User: A binder for this site faces a chemical problem. The surface is rich in positive charge from arginines, lysines and histidines, yet tryptophans, a tyrosine and an isoleucine sit among them, so charged and greasy patches lie side by side. The target is a histidine phosphatase family protein from Leptospira, and this family typically uses a histidine- and arginine-rich pocket to handle phosphate.
The target sequence: MKNEIANETFNHGNVVYVFRHGETDWNLRGKLQGHLENSITKNGIEQAKALIPILKNAKVNLLLSSDLRRAKETSEIVADALGVPILFDSGLREVDLGEGQGKLISEVDSLFGESFWKRWNDHDPIYDSFRFPGGESKLEIDERIHSTLMKRIEMFSDRTVALCTHGYVMTRMYKMFKPEIQRIPHIQNGECIRFQTEEFLRRERSLEKNNT
The starting binder, a 74-residue minibinder and the first running best: MSRTEKLYESLTTAEEAAEEVEKELSKHERSPLTDEIREDVEEVLENADEMSEEEAREKLLDLLQDAFALKDIY

Co-folded model of the target and the binder:
């Protein structure tokens, strides 16, 4: 402990461990949640517990979490087991799906227009302004996520952070921070993905260059 | 690497990718969404002689991604 701080060695927290909350009943039913509240299932609790040995081995010392109930429940299980603090941040919430919230995936096209679901899930940038009525566009969630991460960037260099968030947030994080990945993966409940803080900073530098 | 990224890498042929699409679709009740994906798989396979093996594989992996989108991540 003593020599690592005294050496002025850069913190080994160049990695942020990002995980999706545990399963909810609406995940099982194909029912869109967004900002609506739903609790994790018994299986969701087991998924949260399965993260504990991974994050303990990684020496995580701080959790940053979405404040939606399903993420809070998942991250509290993990943080309690690790004995580490949690910070909640609404900037890590799932995409606001507006009028789509509470709807079944099978109903989306009938409610919002033919091929709506296909276009929503099309990662081509031509659909980046697409949104459910009353919800966030893909660009708006990208900006919210990026701004939230940049607000916290100093924390990532000083600590080993685990970040609890949602499936679409992680989908957009892949698109924003792992552009070499041609096919964005489906992120399962309780799945943990490593991001490097340099991936966040690289995008920030690119955005600043375009603004100046 | 995510579980799905590992899966995409393991599916090295068009036939393997097509089988995986059907495996994923079979987890869902039949709907216009599942029907559309199945029709697109059939079209790729029917036109396979007009494209390279890698082109067919890539199209089928895109369809697998569409099938995964039937499961709610929101």
């Amino acid at each position: 402990m003593k020599n690592e701080i005294a050496n002025e060695t850069f913190n080994h927290g160049n990695v942020v461990y990002v995980f999706r909350h545990g399963e909810t009943d609406w995940n099982l039913r194909g029912k869109l949640q967004g900002h609506l509240e739903n609790s994790i299932t018994k299986n969701g609790i087991e998924q949260a517990k399965a993260l504990i040995p991974i994050l303990k081995n990684a020496k995580v010392n701080l959790l940053l979490s979405s404040d939606l109930r399903r993420a809070k429940e998942t991250s509290e299980i993990v943080a309690d087991a690790l004995g580490v603090p949690i910070l909640f941040d609404s900037g890590l919430r799932e995409v606001d799906l507006g009028e789509g919230q509470g709807k079944l995936i099978s109903e989306v096209d009938s409610l919002f227009g033919e091929s709506f679901w296909k276009r929503w899930n099309d990662h081509d940038p031509i659909y980046d302004s697409f949104r459910f009525p009353g919800g966030e566009s893909k660009l708006e969630i990208d900006e919210r996520i990026h701004s939230t991460l940049m607000k916290r960037i100093e924390m990532f260099s000083d600590r080993t952070v685990a970040l609890c968030t949602h499936g679409y947030v992680m989908t957009r994080m892949y698109k924003m921070f792992k552009p070499e990945i041609q096919r964005i993966p489906h992120i399962q409940n309780g799945e943990c993905i490593r991001f490097q803080t340099e991936e966040f900073l690289r995008r920030e530098r690119s955005l600043e260059k375009n603004n100046t | 690497m995510s579980r799905t990224e590992k899966l995409y890498e393991s599916l090295t042929t068009a036939e393997e990718a097509a089988e995986e699409v059907e495996k994923e679709l079979s987890k869902h009740e039949r709907s216009p969404l599942t029907d559309e994906i199945r029709e697109d798989v059939e079209e790729v396979l029917e036109n396979a002689d007009e494209m390279s093996e890698e082109e067919a594989r890539e199209k089928l992996l895109d369809l697998l991604q569409d099938a995964f989108a039937l499961k709610d991540i929101y």
How are the candidates judged?

Advisor: Structures and binding changes alike come from a structure prediction model's confidence in the interface; nothing here is measured in the lab. Each candidate is compared with the running best, and replaces it only if predicted to bind better.

User: The first candidate carries Thr4Leu/Ala69His/Ile73Pro: one substitution on helix 1, one on helix 4, one in the C-terminal tail. Which direction would binding move?

Advisor: Probably nowhere; the prediction stays flat, and the starting design remains the running best. Thr4 hydrogen-bonds to the backbone of the target's His186 and packs on Pro185; Leu4 only packs, on His186. His69 keeps Ala69's contacts with Trp117 and Asn121 and adds His186. Pro73 leaves Arg20, Gly167, Tyr168 and His186 for Leu32, Ile105 and Trp117. Gains and losses plausibly cancel.

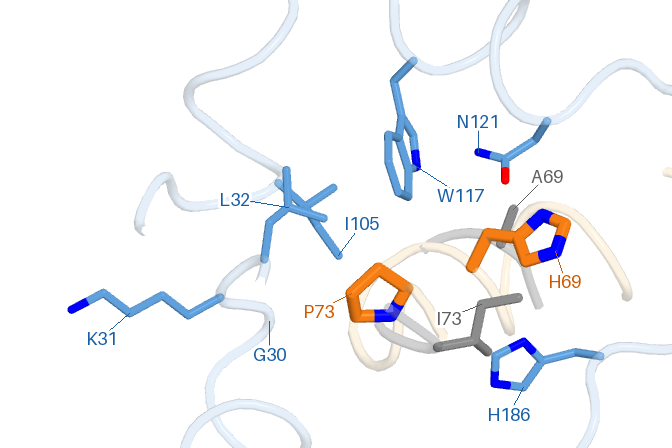
Ile73Pro and Ala69His, with old side chains in gray, new ones in orange and target residues in blue, among them Leu32, Ile105, Trp117 and His186. Only one of the repeated predictions is pictured each time, with dashes for its possible hydrogen bonds; a bond that most other predictions lack is treated as absent in the text.

User: Next, Thr4Leu/Gln65Asp/Lys71Ala/Tyr74Gln. Tyr74 ends the chain, packed among the target's Leu32, Trp117, Trp120 and Tyr168 and hydrogen-bonded to Trp120 and Asn121. Should we expect the binder to improve?

Advisor: No, the model expects a decline, so the starting design stays. Before the change, Gln65 packs on the target's Arg183, while Lys71 makes only slight contact with Ile105 and His186. Afterwards the model cannot place the binder with confidence, so there are no new contacts to read. With four substitutions made together, the cause stays open.

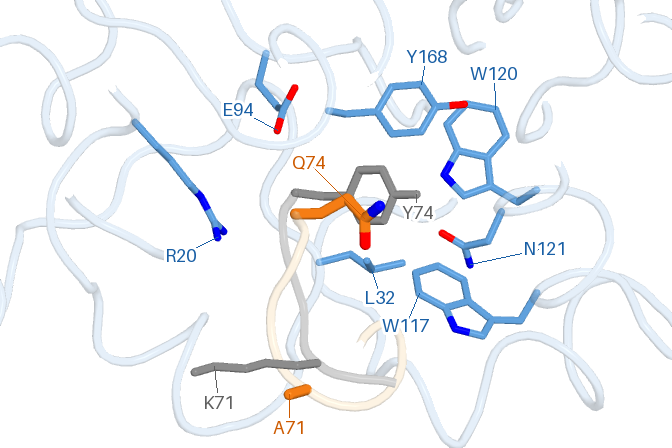
Tyr74Gln and Lys71Ala, shown with target residues including Leu32, Trp117, Trp120 and Tyr168.

User: Now Ser2Thr/Arg3Tyr/Ala69His/Tyr74Gly, which takes the side chain off the last residue altogether. Stronger or weaker?

Advisor: Stronger, by prediction, and this candidate becomes the running best. Thr2 keeps Ser2's packing on the target's Pro185 and adds Glu191 and Ile193. Tyr3 packs on Gln188 while its backbone still bonds to Glu191. His69 packs on Trp117 and Asn121. Gly74 gives up Tyr74's aromatic packing, but its backbone now hydrogen-bonds to His21, Arg70 and His166. One inference is that the negatively charged chain end suits those basic residues. The predicted gain belongs to the four together.

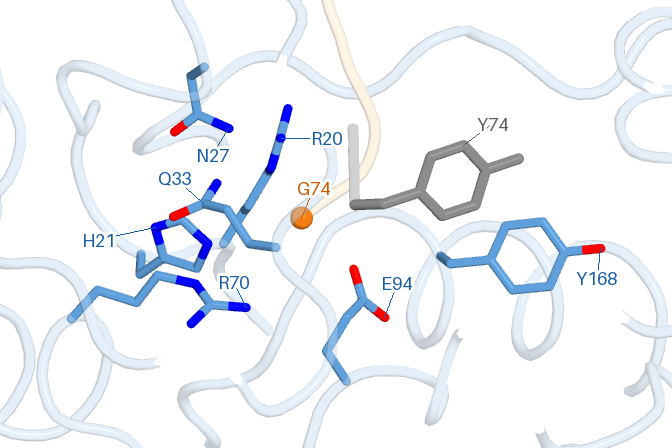
Tyr74Gly at the end of the binder chain, with the target's His21, Arg70, Glu94 and Tyr168 among the residues drawn.

User: On helix 4 of this new running best, take Phe68Leu/Leu70Tyr. Phe68 packs on the target's His186. Is binding left intact, or changed?

Advisor: Changed, for the worse, the model predicts; the running best stands. Leu68 makes only slight contact with His186, perhaps because it is smaller and lacks the aromatic ring. Tyr70 packs on Ile105, where Leu70 had light contacts with Gly30, Ile105 and Trp117. His69 gains a hydrogen bond to Ile184's backbone but loses its packing on Asn121. The two substitutions' effects cannot be separated.

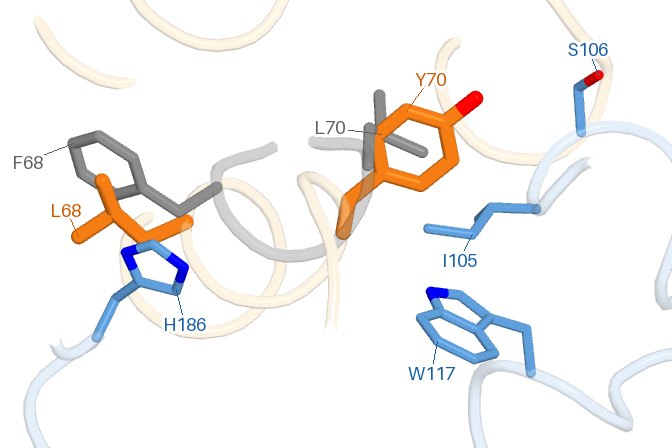
Leu70Tyr and Phe68Leu, with the target's Ile105, Ser106, Trp117 and His186.

User: Next is Ser31Thr/Glu58Asn/Asp62His. Glu58 and Asp62, both on helix 4, form salt bridges with the target's Arg183. Could this strengthen the binder's hold?

Advisor: No, it is predicted to weaken the hold, and the running best is kept. Asn58 retains a hydrogen bond to Arg183, but His62 makes only slight contact with it. Thr31 packs on Ser106, a little more than Ser31 did. The likely reason is charge: both negative partners of a positive arginine are gone.

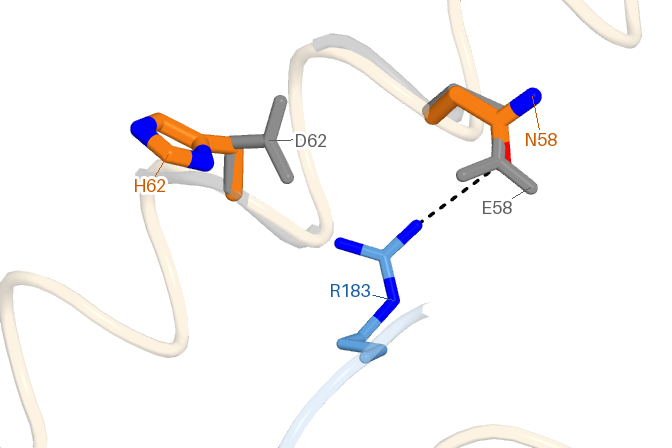
Glu58Asn and Asp62His facing the target's Arg183.

User: Consider Gln65Arg/His69Asn/Asp72Thr/Gly74Lys. Asp72, in the tail, forms a salt bridge with the target's Arg20 and packs on Asn27. Which way does binding go?

Advisor: Downward, the model predicts, so the running best is unchanged. The binder is modelled in a different pose. Arg65 loses Gln65's hydrogen bond to Ile184's backbone, and Lys74 loses Gly74's backbone bonds; neither has a steady contact. Asn69 now meets Phe88, and Thr72 only grazes Pro85. Two added positive charges and one lost negative charge plausibly suit a basic site poorly, though four changes at once blur the cause.

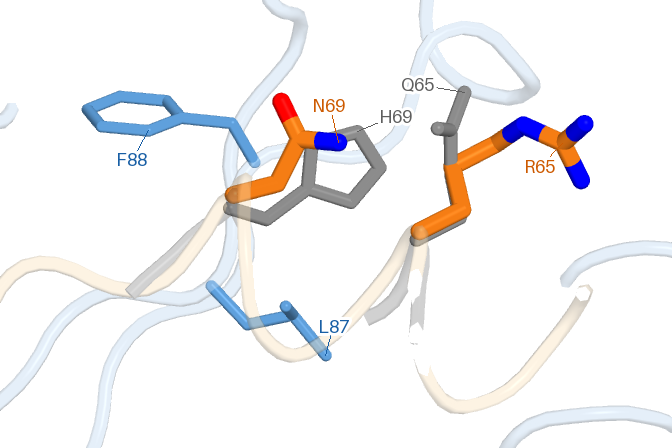
His69Asn and Gln65Arg, the old binder laid onto the new pose, with the target's Leu87 and Phe88.

User: Then Tyr3Met/Asp72Gln. Would you expect an improvement?

Advisor: No, a decline is expected, and the running best holds. Met3 keeps the backbone hydrogen bond to the target's Glu191 and packs there, but leaves Gln188. Gln72 hydrogen-bonds to Thr171, and its backbone to Arg20, yet the salt bridge with Arg20 is lost. A neutral side chain cannot replace that charge pairing, which may explain part of the predicted drop.

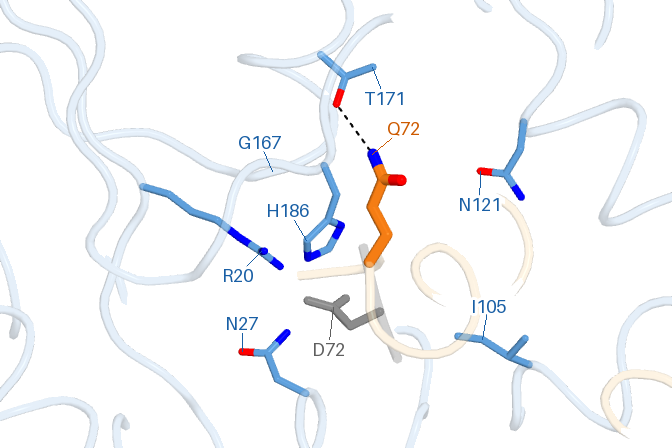
Asp72Gln, with the target's Arg20, Asn27, Thr171 and His186 among the residues drawn.

User: Back on helix 4, Phe68Asn/His69Tyr. His69 packs on the target's Trp117 and Asn121. Stronger or weaker?

Advisor: Weaker, in the model's prediction; the running best remains. Asn68 still packs on His186, and Tyr69 keeps Asn121 but loses Trp117. Thr4 even gains packing on Pro185. These contacts explain the result only in part; a small polar side chain in place of an aromatic one at position 68 is a possible contributor.

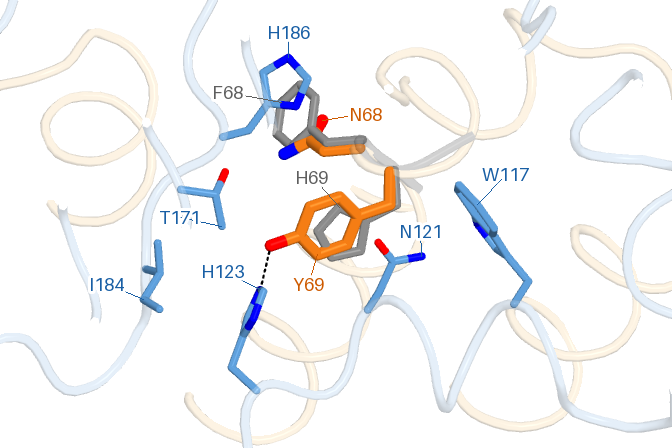
His69Tyr and Phe68Asn, with the target's Trp117, Asn121, Ile184 and His186 among those shown.

User: Phe68Met/Leu70Lys/Gly74Tyr puts a tyrosine back at the chain end. Does it leave binding intact, or change it?

Advisor: It changes it, for the worse and by a large margin, according to the prediction. The running best stays. Tyr74 packs on the target's Glu94, Trp117 and Tyr168 and hydrogen-bonds to Asn121, but Gly74's backbone bonds to His21, Arg70 and His166 disappear. Met68 still packs on His186, and Lys70 has only light contacts. Since several contacts are gained, the contacts alone do not account for so large a drop; losing the polar contacts at the chain end may matter.

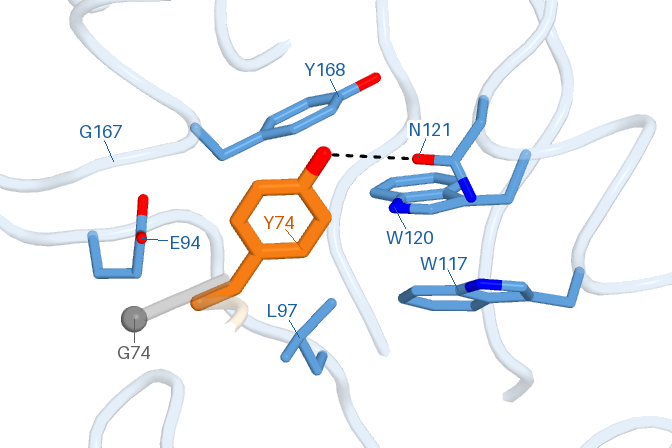
Gly74Tyr, with the target's Glu94, Trp117, Asn121 and Tyr168 among the residues drawn.

User: Now Gln65Asn/Ala67Gly/Ile73Pro. Ile73 packs on the target's Trp117 and Tyr168, and Ala67 touches nothing steadily. Could this boost affinity?

Advisor: Yes, a boost is predicted, and this candidate is the new running best. Asn65 keeps the hydrogen bond to Ile184's backbone and adds packing on Arg183. Gly67 still touches nothing. Pro73 moves onto Asn27, Gly30, Lys31, Leu32 and Ile105. Elsewhere, Glu36 gains a salt bridge with Lys118, and His69 bonds to Ile184's backbone and packs on His186. Pro73's nonpolar ring plausibly suits Leu32 and Ile105, but the first candidate carried the same proline and came out flat, so it earns no sole credit.

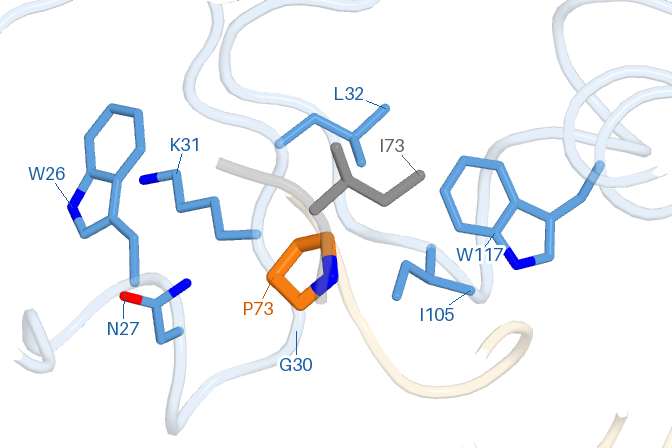
Ile73Pro, with the target's Asn27, Lys31, Leu32 and Ile105 among the residues drawn.

User: On this running best, try His69Asp/Leu70Phe. Leu70's backbone hydrogen-bonds to the target's Trp117, and its side chain packs on Asn121. Which direction?

Advisor: Sharply downward, by prediction; the running best is retained. Asp69 packs on Asn121 but loses His69's bond to Ile184's backbone and its packing on His186. Phe70 turns to Ile105, without the backbone bond to Trp117. Asp69 is smaller and has no ring, which may be why it does not cover His186, though the two substitutions cannot be told apart.

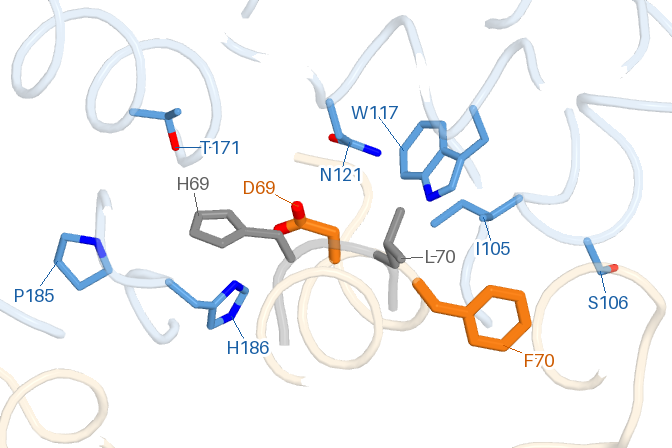
His69Asp and Leu70Phe, with the target's Ile105, Trp117, Asn121 and His186 among the residues drawn.

User: In the loop before helix 3, Arg30Tyr/Leu33Tyr. Arg30 has no steady contact, and Leu33 packs on the target's Trp117. Should we expect improvement?

Advisor: Yes, improvement is expected, and this candidate becomes the running best. Tyr30 packs on the target's Arg29, Gly30 and Ile105. Tyr33 keeps Trp117, adds packing on Lys118, and hydrogen-bonds to Asp109 and Lys118's backbone. The binder's Pro32 also gains Ile105. Tyrosine plausibly fits because it offers both an aromatic ring and a polar hydroxyl. The two arrive together, so their shares are unknown.

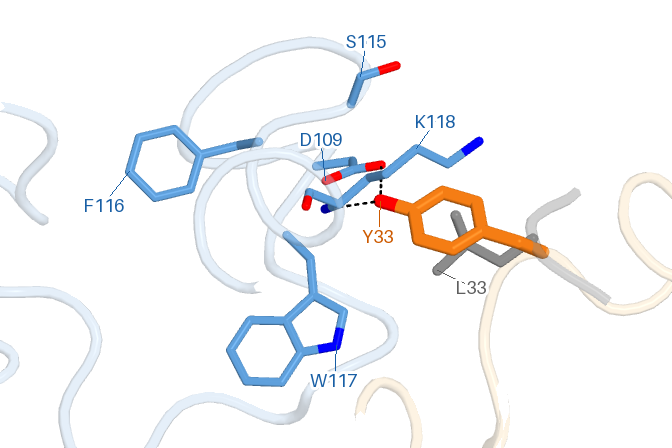
Leu33Tyr, with the target's Asp109, Trp117 and Lys118 among the residues drawn.

User: Glu5Leu/Pro32Ile/Asn65Ser/Asp72Met puts nonpolar side chains in place of two acids. Stronger or weaker?

Advisor: Much weaker, by prediction; the running best stands. Beforehand, Glu5 packs on the target's Pro185, Pro32 on Ile105 and Asn65 on Arg183, and Asp72 pairs with Arg20 and hydrogen-bonds to His186. Afterwards the model gives no trustworthy placement, so new contacts cannot be compared. Losing two negative charges beside a basic surface is a reasonable suspect, not a proven one.

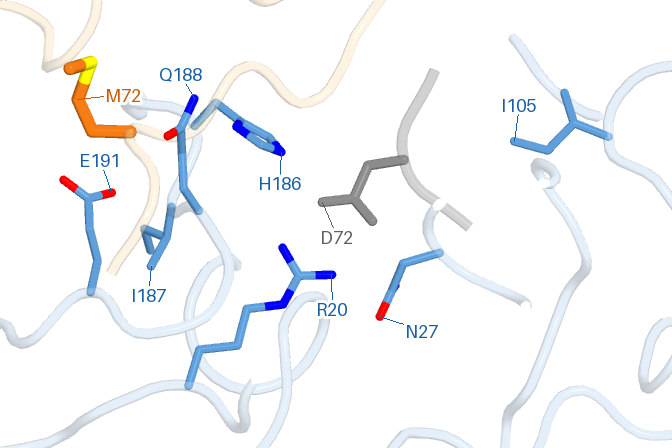
Asp72Met, the variant laid onto the earlier design's pose, with the target's Arg20, Asn27 and His186 among the residues drawn.

User: Thr4Leu/Glu15Asp next. Thr4 hydrogen-bonds to the backbone of the target's His186, while Glu15, on helix 2, touches nothing. Does binding stay intact?

Advisor: No, it changes for the worse, the model predicts, and the running best is kept. Leu4 still packs on His186 but cannot make the hydrogen bond, since its side chain is nonpolar. Asp15 remains out of contact. Tyr33 also loses its bond to Lys118's backbone, a shift the substitutions do not obviously explain.

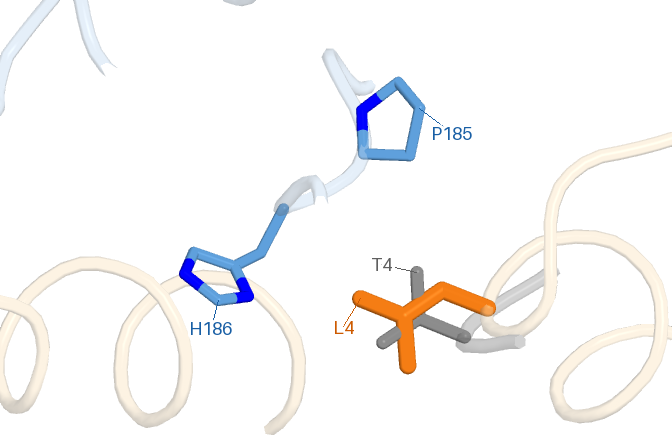
Thr4Leu beside the target's Pro185 and His186.

User: And Thr4Leu/Glu29Pro, where Glu29 is a loop residue without target contact? Could it raise affinity?

Advisor: No, a drop in affinity is predicted, so the running best is unchanged. Leu4 makes only slight contact with the target's Pro185 and His186, and again the hydrogen bond is gone, a plausible cost. Pro29 touches nothing. Tyr33 loses its bond to Lys118's backbone, and Glu58 its backbone bond to Arg183, while Asn65 gains one to His186's backbone.

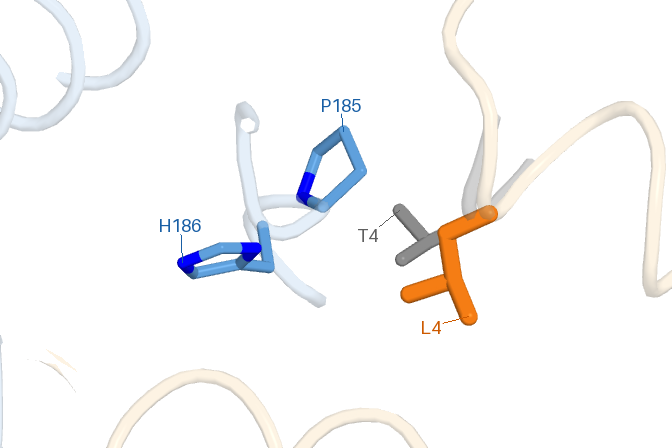
Thr4Leu in the candidate that also carries Glu29Pro, with the target's Pro185 and His186.

User: Which design comes out on top overall?

Advisor: The one that gained Arg30Tyr/Leu33Tyr. It is predicted to bind far better than the starting design, with a confident modelled interface, though whether it truly binds is unknown.
The best design's sequence: MTYTEKLYESLTTAEEAAEEVEKELSKHEYSPYTDEIREDVEEVLENADEMSEEEAREKLLDLLNDGFHLKDPG

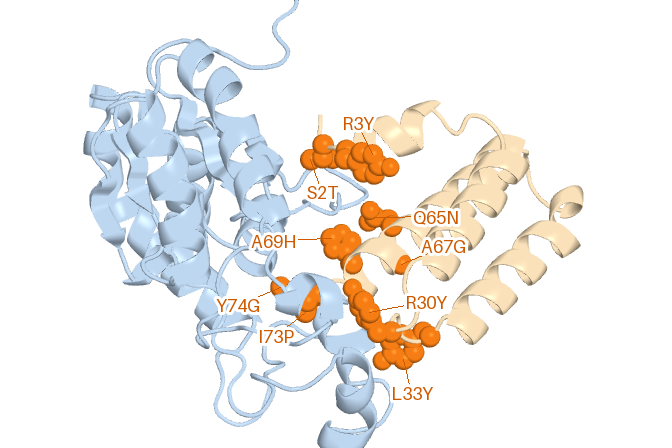
The whole final complex, target in pale blue and binder in pale orange, with side chains that differ from the start as orange spheres.

User: So what does this target want from a binder?

Advisor: The predictions favor negative charge opposite its basic residues. Keep Asp72 for the target's Arg20: threonine, glutamine and methionine there all come with weaker predictions, always alongside other changes. Keep Glu58 and Asp62 for Arg183, and Glu36 for Lys118.

Around His186, they favor Phe68, since leucine, asparagine and methionine all appear in candidates predicted to be weaker, and His69, which also reaches Ile184's backbone. At position 4, a small polar threonine looks better than leucine, which comes out flat once and worse in every later candidate, never tested alone. Asn65 fits beside Arg183 and Ile184.

Near Trp117, Lys118 and Ile105, tyrosines at 30 and 33 look favorable as a pair. Leu70 is best left alone: tyrosine, lysine and phenylalanine all accompany predicted declines. In the tail, Pro73 suits the patch around Leu32 and Ile105 in the right context, and Gly74 looks better than a bulky or positively charged last residue.

What to avoid, then, is stripping away acids, adding positive charge to an already basic site, or judging a substitution by its number of contacts alone. Most of these lessons come from grouped changes, so single substitutions would be the fairest next test.